# Fitting a helical minibinder to thioredoxin

Thioredoxin poses a chemical problem around its redox-active cysteines: the surface is largely loops, where nonpolar side chains lie beside polar backbone groups. A binder must cover such a surface while compensating for the water it displaces.

The target was this thioredoxin from Actinomycetes: MAPKPVDALTETAFPDRVLAAETPVLIQFWAPWCAPCRMMTPIVEQIAEEQKGHLDVVKVNVDDEPALAIQHGVSSIPAFIVYADGERKEQWVGASPKPVLERTLAAYLR

The starting binder had 72 residues: SPDRDRARTRARIQTRIYFQIFILAKFRGQITRLLAAGVESESDRELLAMYIELFRLSLPEFIDSLRELDAQ

Co-folded model of the target and the binder:
């Protein structure tokens, strides 16, 4: 029925979970006080379920992980980053409908 | 230390306000861009409604953050 919540990412887990990942990783930077971030939550959960095995999706709460936000130059949220093969491939800001996000991600999926 | 704790709280709220200003500015820009292009299709109208709603929901969160900072 409902997709599972996306895993929270911490600074400590970042190297193993993102840099060493064998599939592309979509990272959403978010916060509880961010209405557009909350709109994106079910969208990214649906994509994570639909792309299981082809894309890993994680989220970073900027209140809990300010170092990750700083390291990635995040100055607004929701912000999205795609990593593949240990390299940052794309970074953008702003809520969008699911088809728009899917089109952006298509370049990084098989 | 209570003084250090208060300073950390103020800094965290200030950082949140910084992000909220950018969030509000983003939706204002998106609304302005759609209106300037002429809202002609049903999908344009739906997108405009979404941006207006997100702006509407985001503004009181920003105001609440300002009140929280003032209470420190």
């Amino acid at each position: 029925m409902a997709p599972k919540p996306v895993d929270a990412l911490t600074e400590t887990a970042f190297p193993d979970r993102v840099l060493a990942a064998e599939t592309p990783v979509l990272i959403q930077f978010w916060a509880p006080w961010c209405a557009p971030c909350r709109m994106m939550t079910p969208i990214v959960e649906q994509i994570a379920e639909e792309q299981k095995g082809h894309l890993d999706v994680v989220k970073v709460n900027v209140d809990d992980e300010p170092a990750l936000a700083i390291q990635h130059g995040v100055s607004s949220i929701p912000a999205f980053i795609v990593y593949a093969d240990g390299e940052r491939k794309e970074q953008w800001v702003g809520a969008s409908p699911k088809p728009v996000l899917e089109r952006t991600l298509a370049a990084y999926l098989r | 230390s209570p003084d250090r704790d208060r300073a950390r709280t103020r800094a965290r709220i200030q950082t949140r306000i910084y992000f909220q200003i950018f969030i509000l500015a983003k939706f204002r820009g998106q609304i302005t861009r759609l209106l300037a292009a002429g809202v002609e299709s049903e999908s344009d109208r739906e997108l405009l409604a979404m941006y207006i709603e997100l702006f509407r929901l985001s503004l009181p969160e920003f105001i609440d953050s300002l009140r929280e900072l003032d209470a420190q």

All structures and binding outcomes described here were computed rather than measured. Each round tested a variant against the parent, the best design so far, and replacements were carried forward only if they improved on it. Residues belong to the binder unless marked as the target's.

## The rim around target P97 and V93

Round 1 made the replacement L47I in helix 2, where leucine rested against target P97. Against the parent, L47I lost on predicted binding. The variant could not be placed reliably on the target. Isoleucine branches closer to the backbone, which may have suited the helix or the proline contact less well.

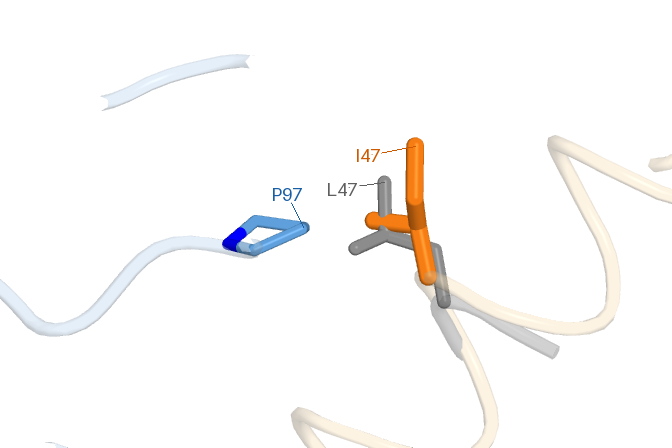
L47I is shown near target P97, with the old side chain in gray, the new one in orange and the target in blue. These views use one predicted model apiece and draw its polar contacts as dashes; some don't hold up in repeat predictions, and the text doesn't count them.

Round 2 tried K26F in helix 1, where lysine hydrogen-bonded to the backbone of target V93. With K26F, the binder's modelled hold tightened greatly, and the variant became the parent. The ring lay against target V93 and G94, while F19 gained contacts with target V74 and S76, and L57 with target A35. Glycine leaves its backbone accessible, and a flat ring probably covered it better than a flexible, charged chain.

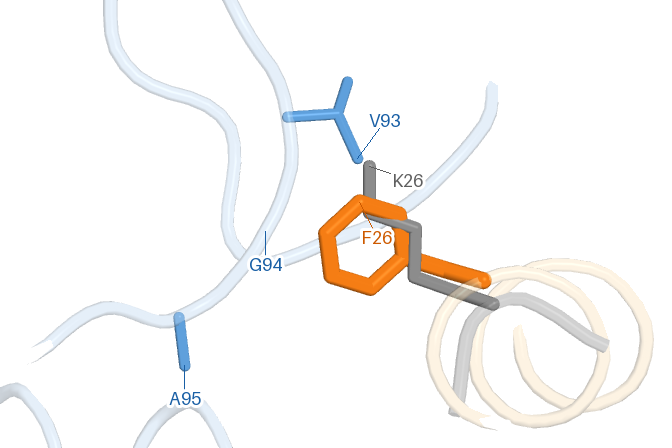
K26F is shown with target V93, G94 and A95.

## Around the active site

Round 3 tested E61F in helix 2. The glutamate touched target A35, hydrogen-bonded to its backbone and formed a salt bridge with target R38. The computed outcome for engagement of the target was a large loss. No dependable pose emerged, plausibly because phenylalanine could supply neither polar interaction.

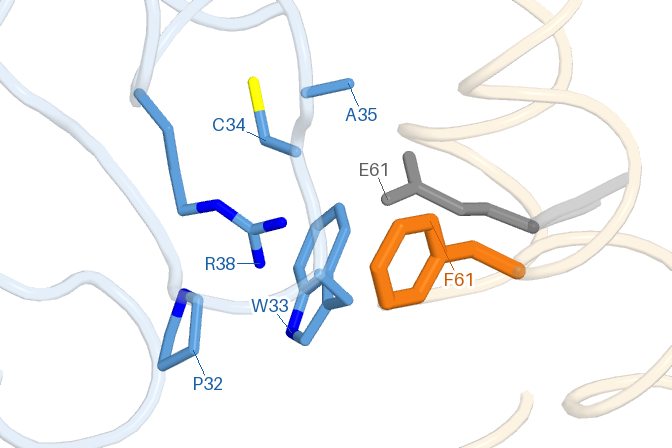
E61F is shown with target W33, A35, R38 and their neighbors.

Round 4 introduced Q20H in helix 1, where glutamine leaned on target W33. The variant's predicted affinity fell. Histidine still touched that tryptophan, but the contacts F19 and L57 had gained in round 2 disappeared, suggesting that the stiffer side chain shifted how the binder sat.

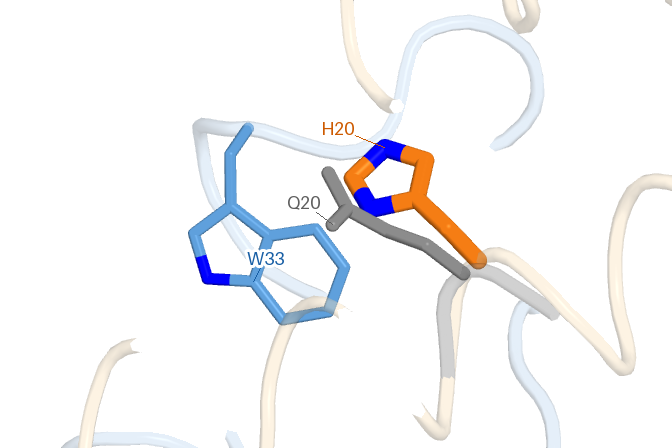
Q20H is shown beside target W33.

Round 5 made F27Y, adding a hydroxyl to a helix 1 ring that lay against target P36. In this binder, F27Y was a large improvement for predicted binding and was carried forward. Tyrosine kept the proline contact and hydrogen-bonded to the backbone of target A95, while F22 also reached target S75. The hydroxyl probably satisfied a backbone group without sacrificing packing.

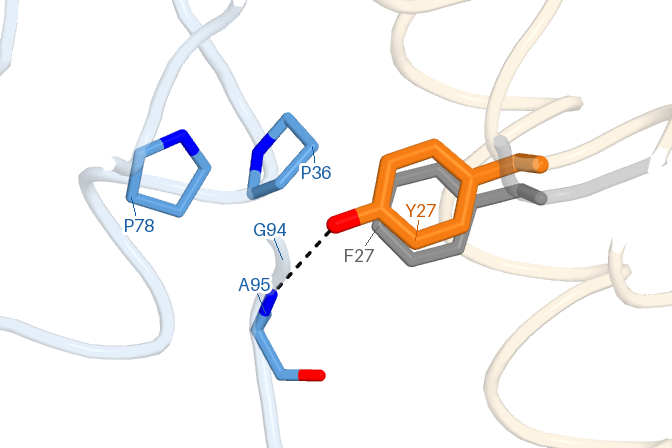
F27Y is shown among target P36, P78, G94 and A95.

Round 6 tried R16H in helix 1, where arginine lay along target W33. Against the parent, R16H lost heavily on modelled binding. Histidine touched and hydrogen-bonded to both target W33 and D63, although F22 lost target S75. These contacts did not readily explain so large a loss.

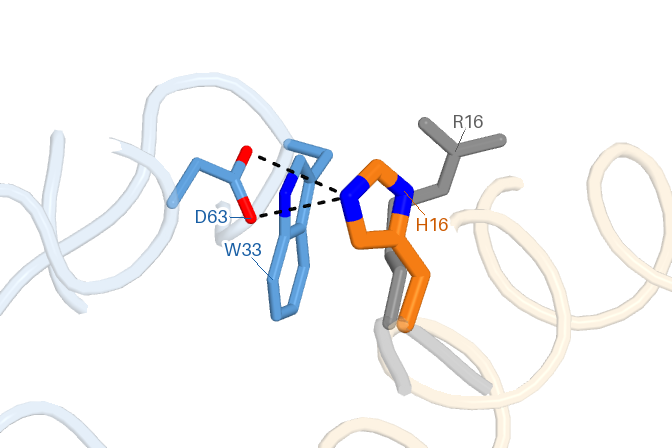
R16H is shown with target W33 and D63.

## The patch around target M39

Round 7 placed M50H in helix 2, where methionine contacted target M39, S96 and P97. With M50H, the predicted hold loosened sharply. The binder had no reliable placement, perhaps because a polar ring was poorly suited to this largely nonpolar patch.

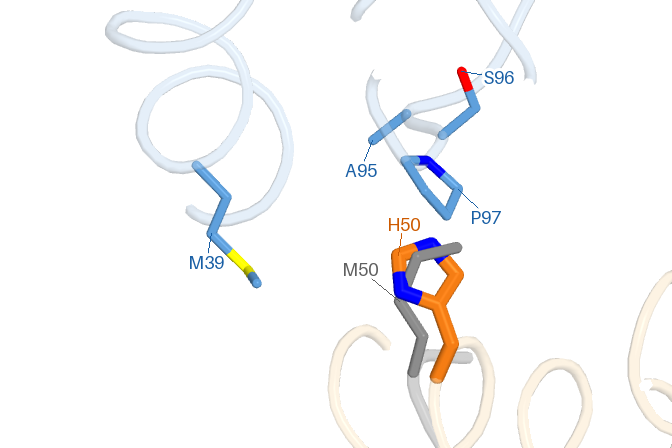
M50H is shown with target M39, A95, S96 and P97.

Round 8 tested L54F one helical turn along, where leucine touched target P36 and M39. The computed outcome for engagement was a large loss. Phenylalanine kept both contacts and added target A95, but I23 lost target P36. The larger ring may have crowded helix 1 away from the proline.

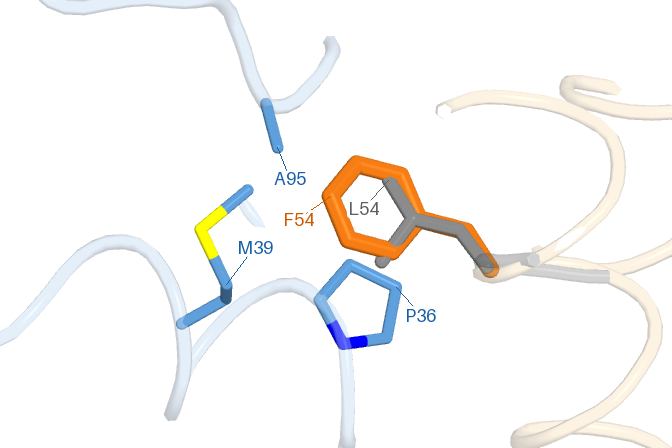
L54F is shown with target P36, M39 and A95.

Round 9 made M50F, again replacing the methionine that spanned target M39, S96 and P97. The variant's predicted affinity dropped steeply. The ring touched target A95, S96 and P97 but no longer target M39, and losing that contact may have been the cost in this parent.

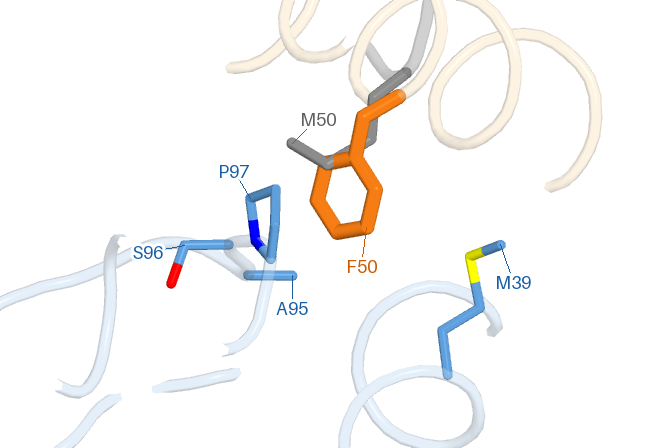
M50F is shown with target M39, A95, S96 and P97.

## The loops bearing target W33, S75 and A95

Round 10 combined R16W and F22H in helix 1. The arginine had touched target W33, and the phenylalanine target S75 and S76. In this binder, the pair was a major setback for expected binding. Both positions kept their partners, W16 hydrogen-bonded to target D63 and Y18 reached target S75, while E61 stopped packing against target A35. The contacts offered no clear cause, and neither replacement could be blamed alone.

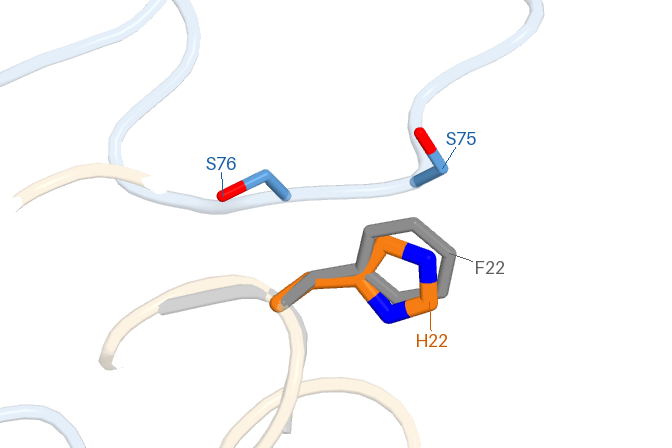
F22H is shown beside target S75 and S76.

Round 11 paired I23V with E61N. The helix 1 isoleucine sat against target C34, P36 and I77, while the glutamate held target A35 and R38. Against the parent, the pair lost badly on predicted binding. No trustworthy pose remained. Both side chains were shorter and a charge was gone, so reduced packing, a missing salt bridge or both may have been responsible.

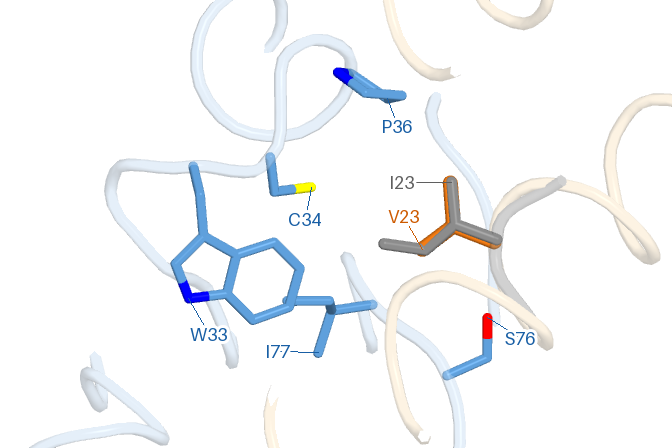
I23V is shown among target W33, C34, P36, S76 and I77.

Round 12 made Y51A in helix 2, where tyrosine only grazed target A95. With Y51A, the modelled hold was essentially unchanged, and the parent kept its tyrosine. Alanine made no lasting contact, suggesting that the ring contributed little in this setting.

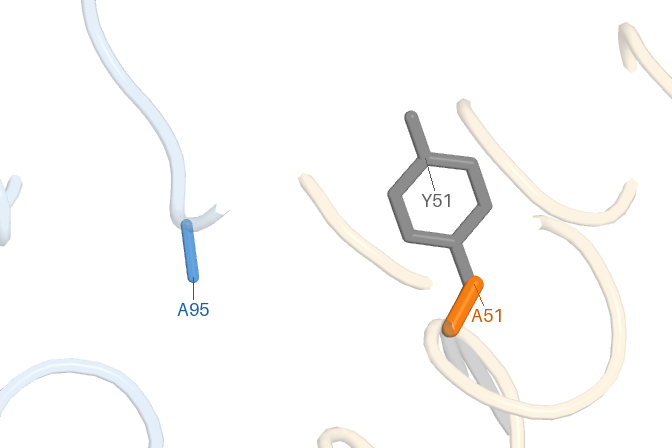
Y51A is shown near target A95.

Round 13 combined F26G and L47V, at residues that covered target V93 and G94, and target P97, respectively. The computed outcome for engagement was a large loss. The complex could not be modelled with confidence. Both replacements removed nonpolar surface and could have weakened their helices, but their effects were not separable.

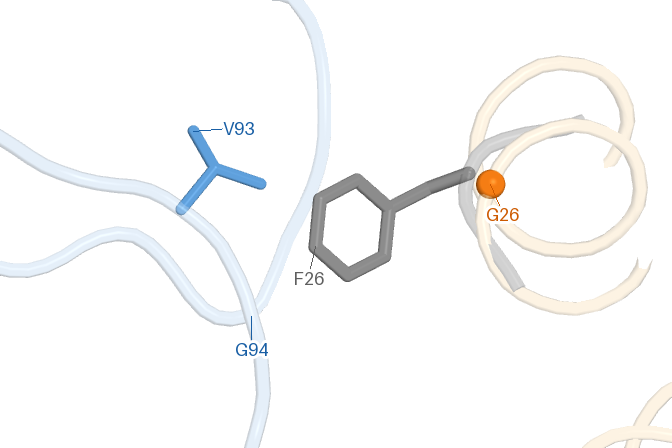
F26G is shown with target V93 and G94.

Round 14 paired Y18G with F22N in helix 1. The tyrosine had no consistent target contact, while the phenylalanine rested on target S75 and S76. The variant gained in predicted affinity and became the parent. G18 made no steady contact either, whereas N22 touched target S76 and hydrogen-bonded to the backbone of target S75; I23 lost target C34. A small amide may have suited this polar loop, although neither replacement was tested alone.

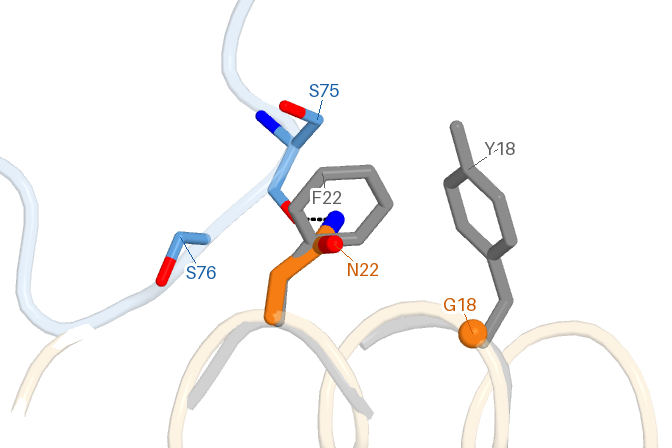
F22N and Y18G are shown with target S75 and S76.

## Helix 1 and its neighbors in helix 2

Round 15 tried Y27M, replacing the tyrosine that touched target P36 and bonded to the backbone of target A95. In this binder, Y27M was roughly neutral for predicted binding and was not kept. Methionine retained the proline contact, I23 regained target C34, and Y51 now hydrogen-bonded to the backbone of target A95. This second tyrosine apparently compensated for the missing hydroxyl.

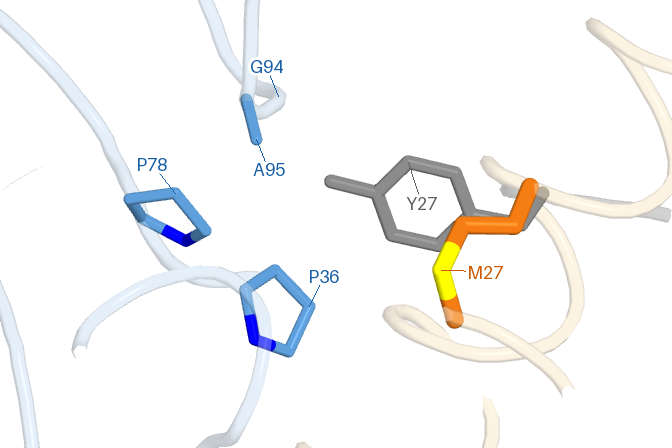
Y27M is shown among target P36, P78, G94 and A95.

Round 16 tested Q14L at a helix 1 position with no persistent target contact. Against the parent, Q14L about tied on modelled binding, so glutamine stayed. Leucine likewise found no partner, presumably because the position lay outside the interface.

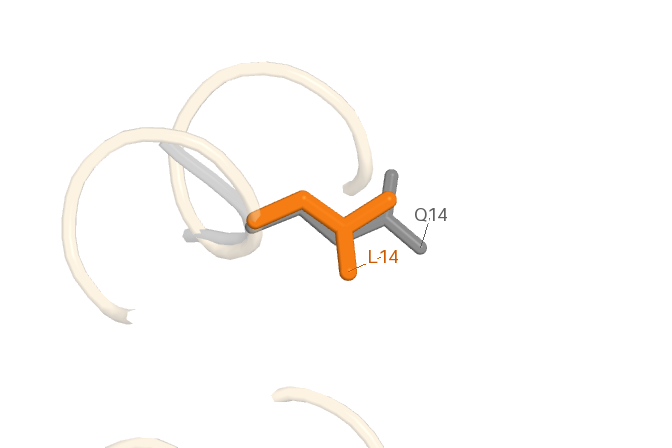
Q14L is shown with no target residue close enough to draw.

Round 17 combined Y27L and M50F. The tyrosine had engaged target P36 and A95, and the methionine target M39, S96 and P97. With both replacements, the predicted hold was about the same, and the parent stood. L27 only brushed target P36 and L57 lost target A35, but Y51 bonded to the backbone of target A95 and I23 regained target C34. F50 touched target A95, S96, P97 and, unlike in round 9, target M39. The smaller residue at 27 may have made room for the ring, though the parent had also changed at positions 18 and 22.

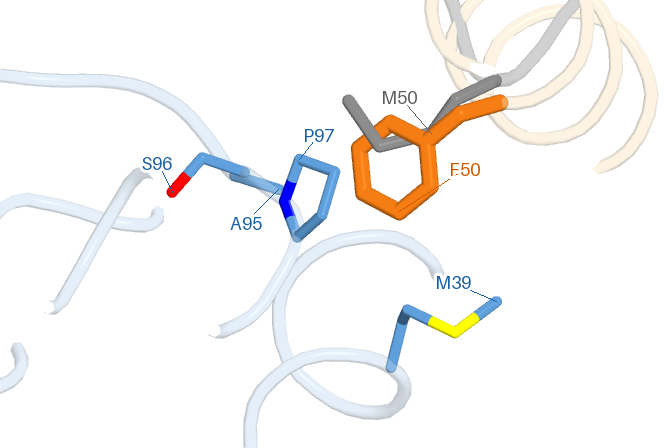
M50F is shown beside target M39, A95, S96 and P97.

## The whole interface

The best design came from round 14. It carried Y18G, F22N, K26F and F27Y and ranked far above the start in predicted binding, with a confidently modelled interface.

Its sequence was: SPDRDRARTRARIQTRIGFQINILAFYRGQITRLLAAGVESESDRELLAMYIELFRLSLPEFIDSLRELDAQ

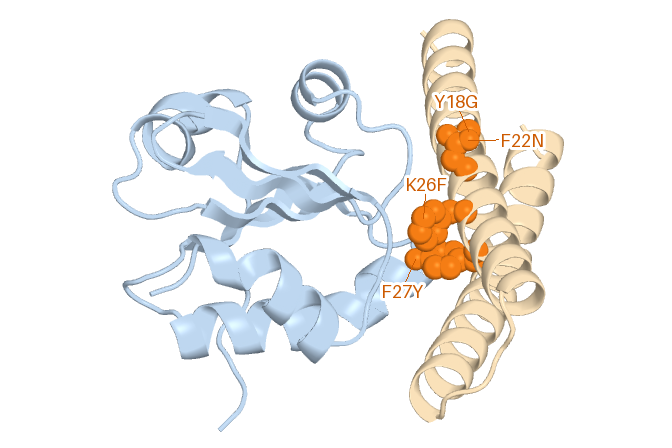
The final complex is shown with the target in pale blue, the binder in pale orange and side chains that differ from the start as orange spheres.

The predictions favored a nonpolar center edged with polar contacts. F19, which was never varied, and I23 covered the region around target W33, P36 and I77, while L47, M50 and L54 lined target M39 and P97. The clearest preferences were for an aromatic ring at 26, over target V93 and G94, and for a tyrosine hydroxyl at the backbone of target A95, supplied by Y27 or apparently by Y51. At the edges, the models favored R16 and Q20 against target W33, glutamate at 61 beside target A35 and R38, and asparagine at 22, together with G18, at the target's serine loop.

The predictions argued against histidine at 16, 20 or 50, branching near the backbone at 47, extra bulk at 54, and variants lacking the charge at 61. Phenylalanine at 50 was tolerated only in a setting where it still reached target M39. Added contacts alone did not ensure better predicted binding, so each side chain was best judged together with its effects on its neighbors.